Target, a plasmid stabilization protein from Streptomycetaceae: MSYTIEYHPKAELVRRSLPRAALTALDTLERQLQRDPWGAGTRMSGGLKDTLEAPFGRYGFATYVVQDARVLVSVIHLSWAG

Starting design, a 66-residue minibinder: RSAFLARFGSEGRLRRMMRHILRAIERDADPEAIRAVRRALRGATSDRELERAYNQLIAVVREVEQ

Backbone model:
């Protein structure tokens, strides 16, 4: 099963500004999300339903929501410290 | 101050991101600088202290990436 990935508007804006190294690392994370989004990251504490976070590369961090019924991963937040 | 934390979603998320970055660069960075950032992170109990620890970490990242 292969999940579809979508980016929320704020995350998409950050994605467009990422340097090449960050985009390469994000590609790796995307493949993991497509294959097994529950295993790619860690559930966020604080009661957020089906919301996880995962690092990408050395300086990247993504927050995403998994909807199994739609076979969909929605990336709601990206950051890159580099 | 709360604008700083909003960038990262939460204090918890920021701390987890900082720990990940520290692990990712520790072999390439000055060991004393890494220890100083870890100490600052452990001791940070306010948003201002956490922001200072983050800025300290970013300085180390820039040294590694030069």
């Amino acid at each position: 099963m292969s999940y579809t990935i979508e980016y929320h508007p704020k995350a998409e804006l950050v994605r467009r500004s990422l340097p090449r190294a960050a985009l390469t690392a994000l590609d790796t994370l995307e493949r993991q999300l497509q294959r097994d989004p529950w295993g790619a990251g860690t559930r966020m504490s604080g009661g957020l339903k089906d919301t996880l976070e995962a690092p990408f590369g050395r300086y990247g961090f993504a927050t995403y929501v998994v909807q199994d019924a739609r076979v969909l991963v929605s990336v709601i937040h990206l950051s890159w410290a580099g | 101050r709360s604008a700083f934390l909003a960038r990262f979603g939460s204090e918890g998320r920021l701390r987890r991101m900082m720990r990940h970055i520290l692990r990712a660069i520790e072999r390439d960075a000055d060991p004393e600088a890494i220890r100083a950032v870890r100490r600052a992170l452990r001791g940070a109990t306010s948003d201002r202290e956490l922001e200072r620890a983050y800025n300290q970490l970013i300085a180390v990242v820039r040294e590694v990436e030069q």

The site comprised target strands bearing E53, P55, F61, T63, H77 and S79, together with loops bearing R58, Y59 and A81. Binder helix 2 lay across it, with R13, R16 and M17 against target F61, and I21 and I25 against target Y59. Binder helix 4 also met Y59, and binder D28 and E65 formed salt bridges with target R58.

All structures and binding outcomes were computed, and none came from experiment. Each design was compared with the baseline, the best design up to that point, and its replacements were carried forward only if it improved on that baseline. Replacements came in threes, so explanations involving a single residue are inferences.

In the first design, R7H, I58W and V64M were predicted to strongly disfavor complex formation. Binder R7 had made a backbone hydrogen bond to target H77, while I58 had only grazed target A81, and V64 target R58 and Y59. The variant could not be placed reliably, so its contacts were unknown. Tryptophan may have been too bulky for its place in helix 4.

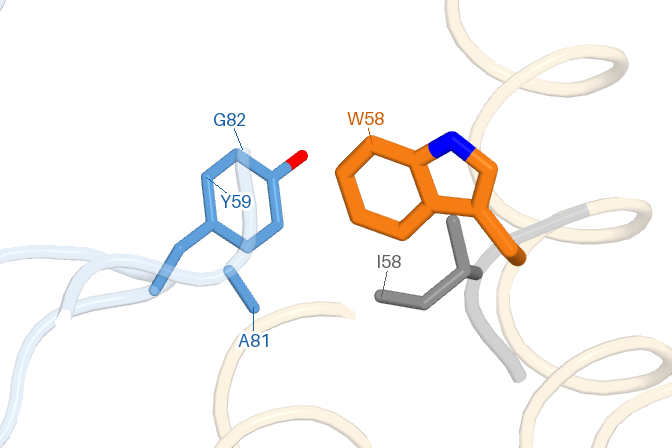
Binder I58W beside target Y59, A81 and G82, with the old side chain in gray, the new one in orange and target residues in blue. Only one of the repeated predictions is pictured each time, with dashes for its possible hydrogen bonds; the text goes by what most predictions agree on, which may be fewer bonds.

Following A24Y, Y54N and E65V, predicted binding was greatly reduced, and no dependable complex emerged. Binder A24 had rested against target R58, where tyrosine may not have fitted. Valine could supply neither the salt bridge from E65 to target R58 nor its hydrogen bond to target Y59.

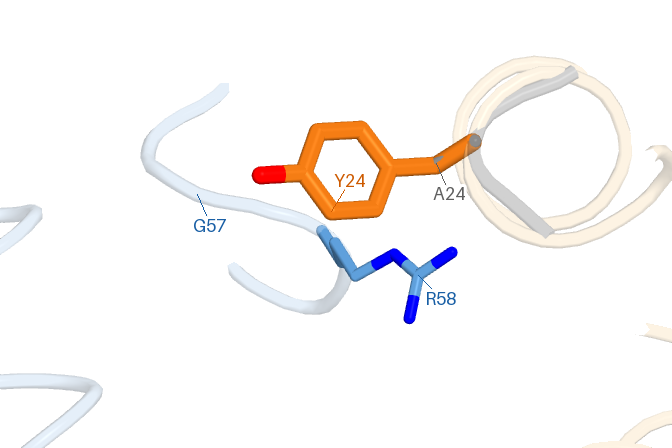
Binder A24Y, overlaid on the baseline pose, beside target G57 and R58.

The computed verdict on F8I, R16E and H20S was much weaker binding. Binder R16 had paired with target E53, and H20 had touched target P55 while hydrogen bonding to the G57 backbone. The new arrangement was uncertain, but glutamate would have brought like charges together, and serine probably lacked the reach of histidine.

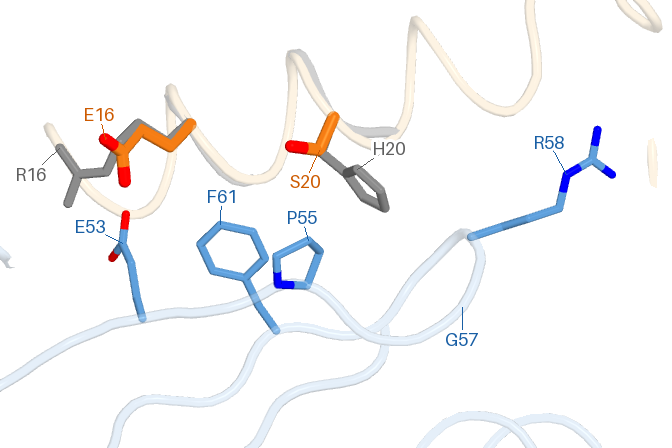
Binder H20S and R16E, overlaid on the baseline pose, with target E53, P55, G57 and F61.

The R16K, M17L and E65I variant was expected to bind far less strongly, and its position on the target was unresolved. Lysine and leucine preserved the charge and hydrophobicity of two binder residues that had lain against target F61. Isoleucine was the sharper chemical change, removing the carboxylate that had engaged target R58 and Y59.

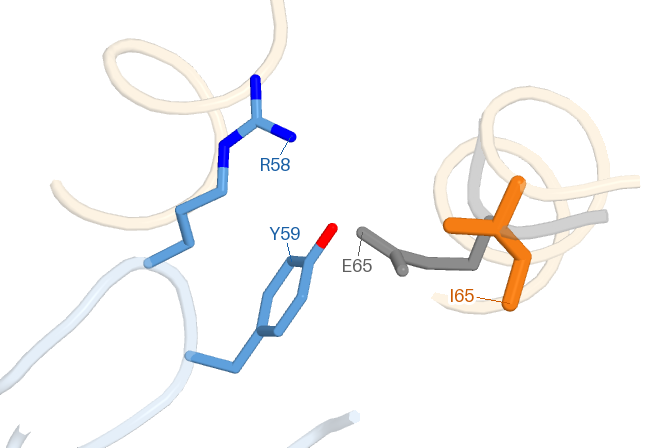
Binder E65I, overlaid on the baseline pose, beside target R58 and Y59.

Together, R13L, H20S and E65D strongly disfavored the modelled complex, leaving no trustworthy placement. Binder R13 had formed a salt bridge with target E53 and hydrogen bonds to target T63, H77 and the F61 backbone, none of which a leucine side chain could make. The other replacements shortened side chains that had reached target G57, R58 and Y59.

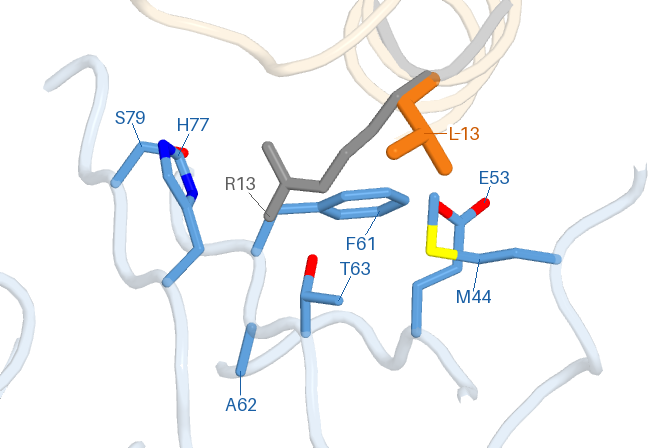
Binder R13L, overlaid on the baseline pose, among target E53, F61, T63 and H77.

Following I25L, D28E and V61I, predicted binding was greatly enhanced. Binder L25 stayed against target Y59, E28 kept the salt bridge with target R58, and I61 reached target A81 as well as Y59. Binder A24 lost its backbone hydrogen bond to R58. These modest changes did not fully explain the gain, which may have reflected a closer fit around the target loop. All three replacements entered the baseline.

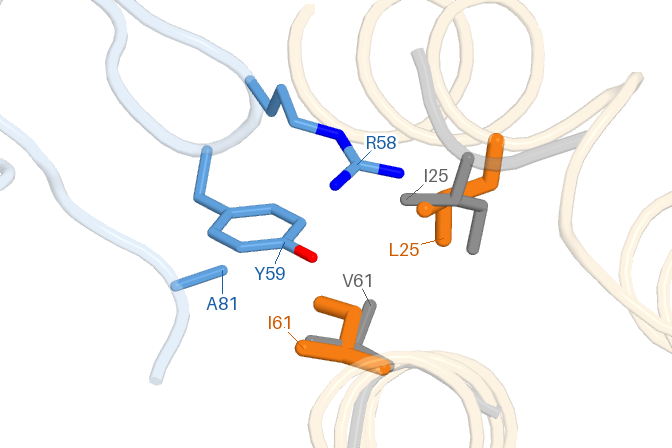
Binder V61I and I25L beside target R58, Y59 and A81.

For R13E, E28S and E65Q, the computed verdict was sharply reduced binding, with no reliable bound structure. The binder lost both carboxylates that had paired with target R58. It also gained one near target E53, in place of an arginine that had hydrogen bonded to target F61, T63 and S79. Charge matching probably suffered at both places.

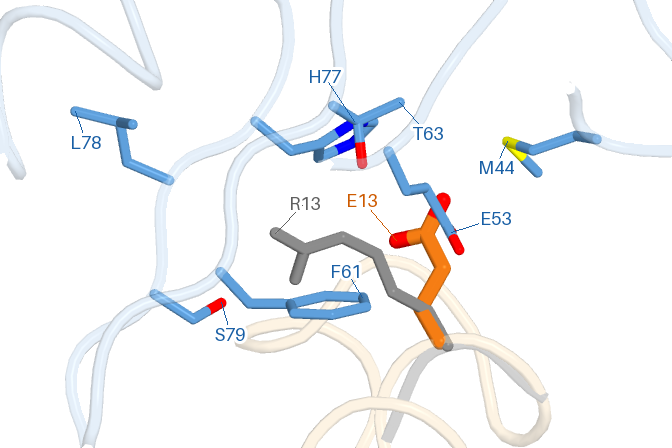
Binder R13E, overlaid on the baseline pose, among target E53, F61, T63 and S79.

The F8Y, R13E and I21T variant was predicted to bind much less strongly and could not be positioned with confidence. Binder F8 had lain against target S79, and I21 against target Y59. Both positions became more polar, while glutamate at binder position 13 again risked repulsion from target E53.

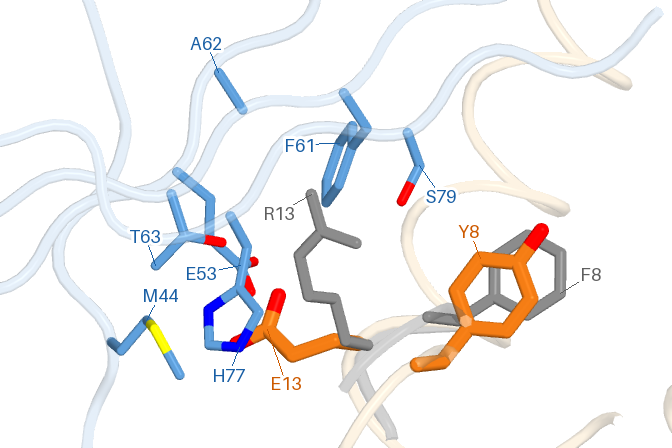
Binder R13E and F8Y, overlaid on the baseline pose, with target E53, F61, H77 and S79.

R7Q, R13F and E63K were predicted to strongly favor complex formation. Binder F13 gave up the hydrogen bonds of arginine and settled against target F61, A62, H77 and S79. Binder Q7 made a backbone hydrogen bond to target H77, where R7 had lately only brushed S79, and binder H20 gained contact with target F61. K63 had no persistent partner. An uncharged ring plausibly covered these strands at a lower cost in displaced water than arginine did. This design became the baseline.

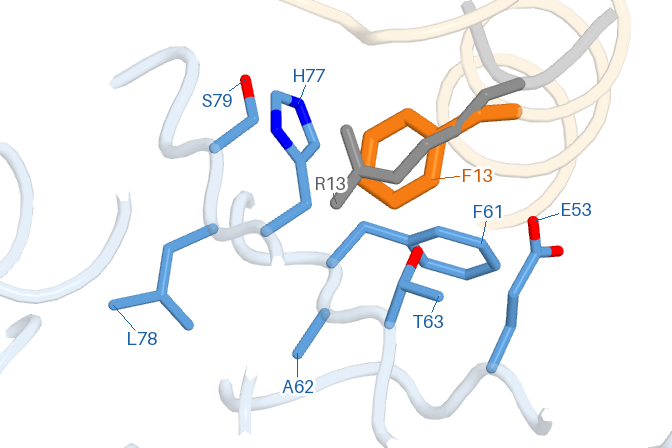
Binder R13F among target F61, A62, H77 and S79.

Following F8N, M17F and H20S, modelled binding was reduced. Binder F17 added target Y59 and G60 to the contacts methionine had made with F61, S79, W80 and A81. However, S20 lost target P55 and the hydrogen bonds to the G57 and R58 backbone, and N8 lost the backbone bond to target H77. The wider packing apparently did not compensate.

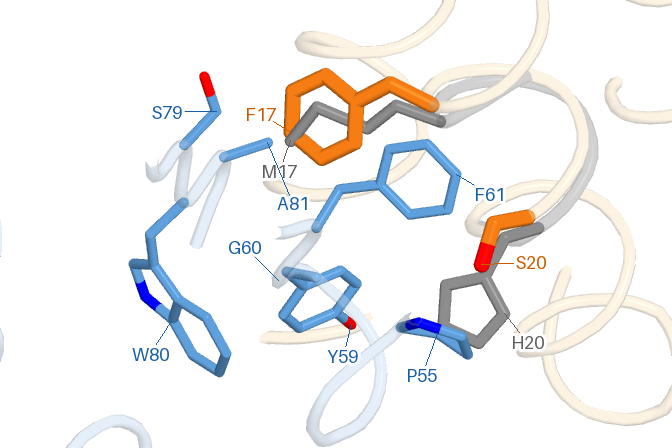
Binder M17F and H20S with target P55, Y59, G60, F61 and W80.

The computed verdict on Q7N, G9Q and F13Q was essentially unchanged binding. Binder Q13 stayed against target F61 and traded the ring's other contacts for hydrogen bonds to target E53 and T63. Binder Q9 lay against target T63 and H77, with which glycine had made little or no contact, and N7 kept the backbone bond to H77. A neutral polar residue thus seemed workable at position 13, at least in this company, but the baseline was retained.

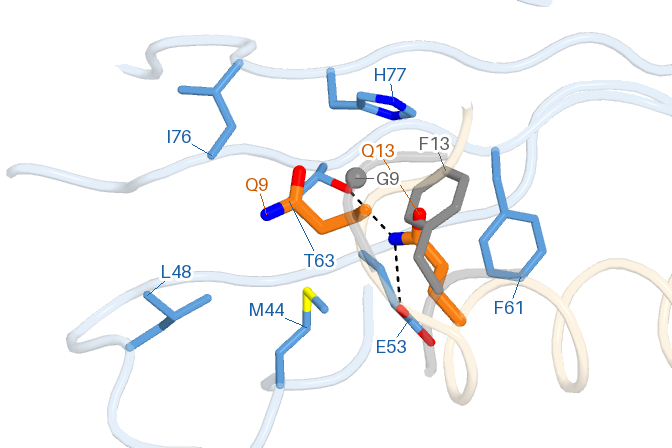
Binder F13Q and G9Q with target E53, F61, T63 and H77.

The A6D, R16W and M17R variant was expected to bind far less strongly. Binder W16 spread over target E53, A54, P55 and F61, while the salt bridge to E53 passed to binder R17, which lacked methionine's contacts with target W80 and A81. Binder F13 left target F61, A62 and H77 for M44, suggesting that the central packing had been disturbed. D6 made no lasting contact.

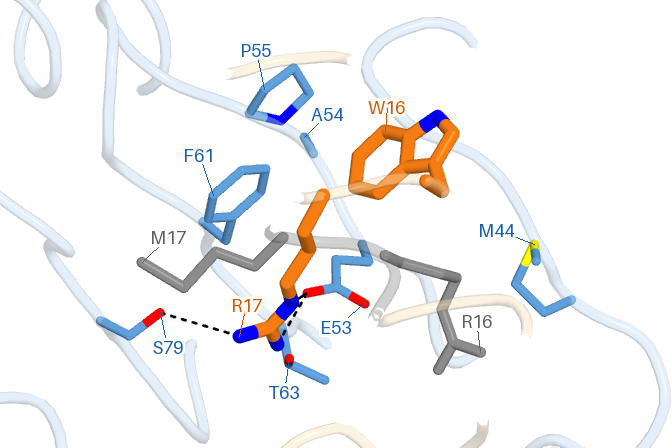
Binder M17R and R16W with target E53, P55, F61 and S79.

M17F, A24S and R62P were predicted to disfavor complex formation. Binder F17 added target G60, and S24 added a hydrogen bond to the target R58 backbone, although F13 lost target A62. The contacts did not readily explain the decline. Proline, which lacks a backbone amide hydrogen, may have destabilized binder helix 4.

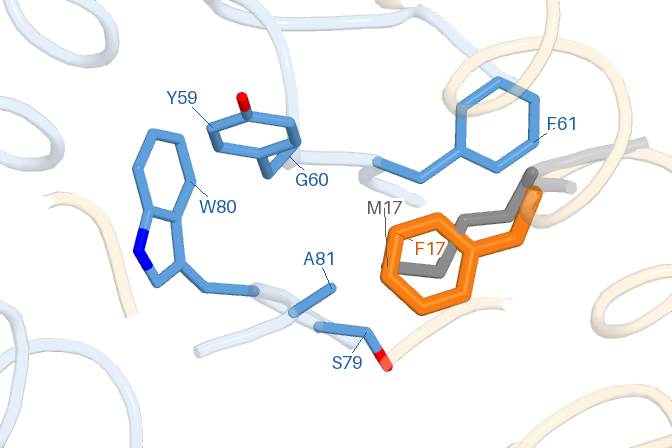
Binder M17F among target G60, F61, S79, W80 and A81.

Following F8H, I58V and E65A, computed binding was reduced. Binder position 8 exchanged its backbone bond to target H77 for a hydrogen bond to S79. V58 drew back from target A81, though binder Y54 and I61 gained contact there. The likeliest cost lay with A65, which kept none of glutamate's interactions with target R58 and Y59.

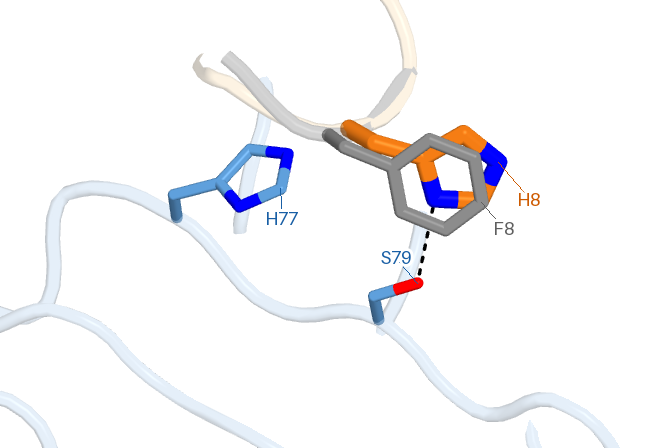
Binder F8H beside target H77 and S79.

For F13R, E28D and R48E, the predicted verdict was greatly reduced binding. The restored binder R13 formed a salt bridge with target E53 and a hydrogen bond to T63, but lacked the ring's contact with target A62, and binder H20 parted from target F61. D28 still paired with target R58, and E48 had no regular contact. This supported the inference that arginine suited position 13 less well despite its polar bonds.

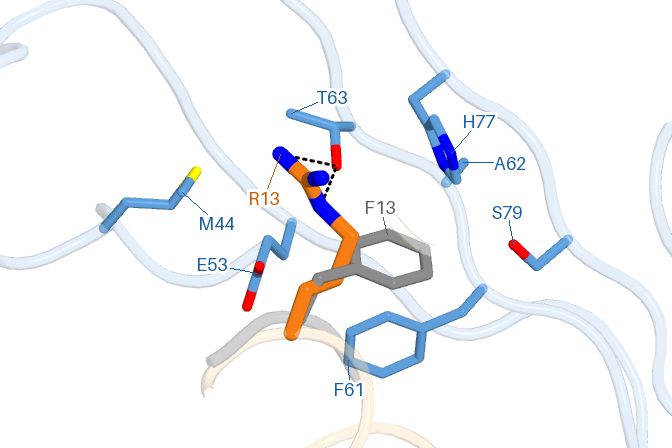
Binder F13R among target E53, F61, A62, T63 and H77.

The F8Q, F13W and R16Y variant was modelled as binding much less strongly. Binder W13 engaged target E53 and F61 but no longer covered A62, H77 or S79. Y16 lost the salt bridge to target E53, Q8 lost the bond to target H77, and binder M17 came away from target S79, W80 and A81. The larger ring may have displaced helix 2.

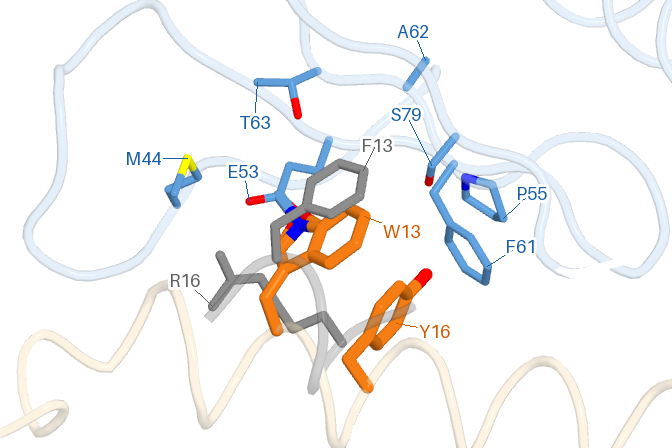
Binder F13W and R16Y with target E53, P55, F61 and S79.

F13V, M17W and H20N strongly disfavored the predicted complex. Binder W17 packed broadly and hydrogen bonded to the target G60 backbone. Yet V13 met target M44, E53 and F61 while giving up A62, H77 and S79, and N20 lost the bonds to target G57 and R58. Binder R16 also ceased packing against target E53 and F61, so the gains at position 17 appeared to be outweighed.

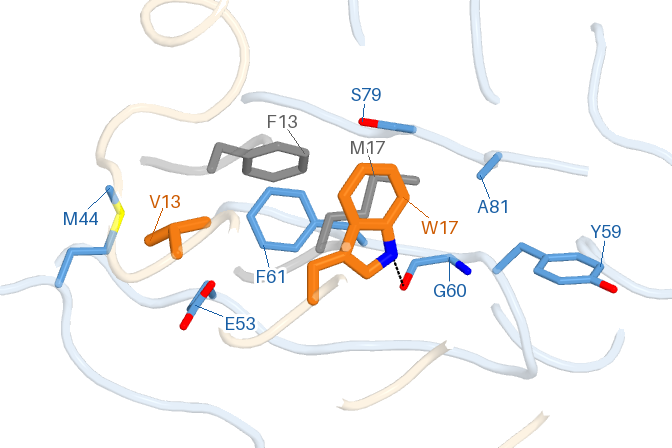
Binder M17W and F13V with target M44, E53, G60 and F61.

Following R16K, L25F and E65I, predicted binding fell steeply, and no credible complex was obtained. Isoleucine removed the polar links to target R58 and Y59, phenylalanine may have crowded Y59, and lysine may have matched target E53 and F61 less well than arginine. R16K and E65I had appeared together before with a similar result, but their effects could not be separated.

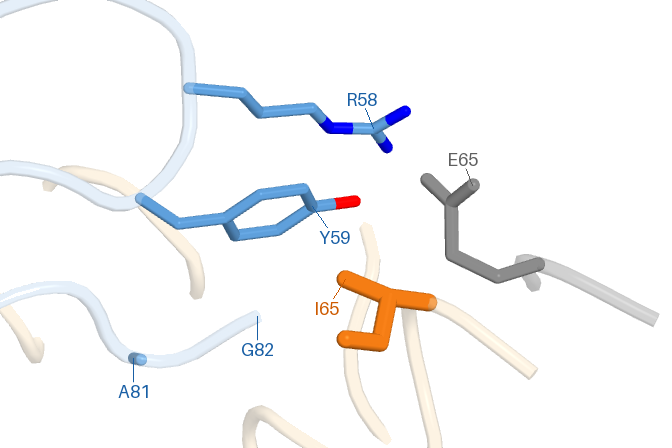
Binder E65I beside target R58, Y59, A81 and G82.

The computed verdict on F8Y, I21V and I61V was much weaker binding. Binder Y8 lay against target S79 and lacked the backbone bond to H77, while both valines still touched target Y59. The contacts explained little of so large a drop, although trimming two isoleucines may have loosened the fit around that tyrosine.

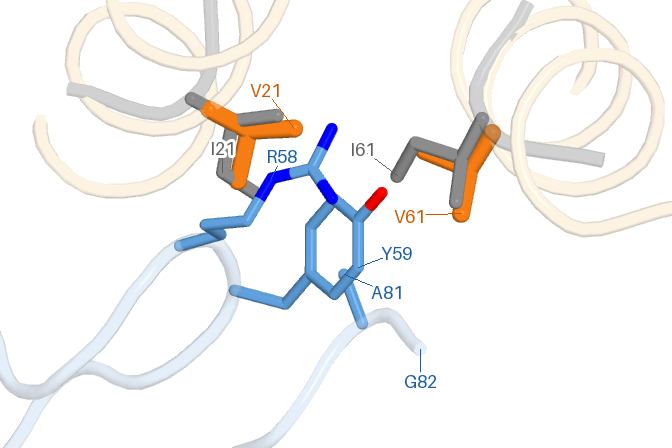
Binder I21V and I61V beside target R58, Y59 and A81.

The best design overall carried R7Q, R13F, I25L, D28E, V61I and E63K. It had a confidently modelled interface and was predicted to bind far better than the starting design.

Final sequence: RSAFLAQFGSEGFLRRMMRHILRALEREADPEAIRAVRRALRGATSDRELERAYNQLIAVIRKVEQ

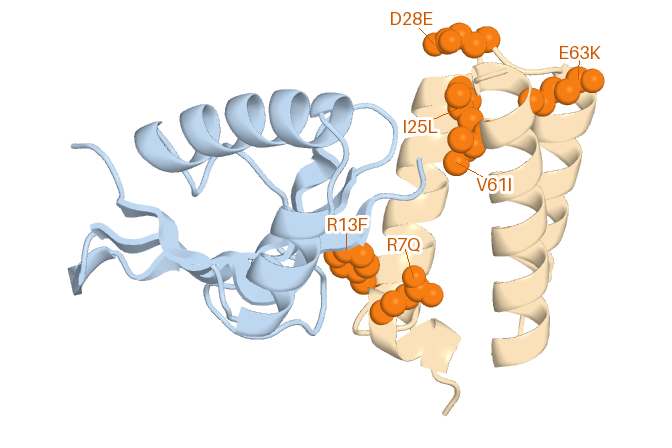
The final complex, with the target in pale blue, the binder in pale orange and side chains that differ from the start as orange spheres.

The predictions favored a binder that covered target F61 and Y59 with closely fitted side chains and met target E53 and R58 with opposite charges. Over the strands, this meant an uncharged residue of suitable shape at binder position 13, either phenylalanine or, alongside Q7N and G9Q, glutamine. It also meant a flexible methionine at 17 spanning target F61 and S79 to A81, arginine at 16 for target E53, and histidine at 20 for the target G57 and R58 backbone. Binder Q7 and F8 held target H77 through backbone hydrogen bonds. At the target loop, the preferred arrangement placed the large aliphatic binder residues I21, L25 and I61 around Y59, with a small residue at 24 and glutamates at 28 and 65 against R58.

The predictions argued against charge, tryptophan or aliphatic side chains at binder position 13, shorter side chains around target Y59, and proline in helix 4. Every design that replaced binder F8, R16, M17, H20, I21 or E65 fared worse, although none of these replacements was tested alone. Larger aromatic residues at binder positions 16 and 17 often touched more of the target, but appeared only in designs with weaker predicted binding.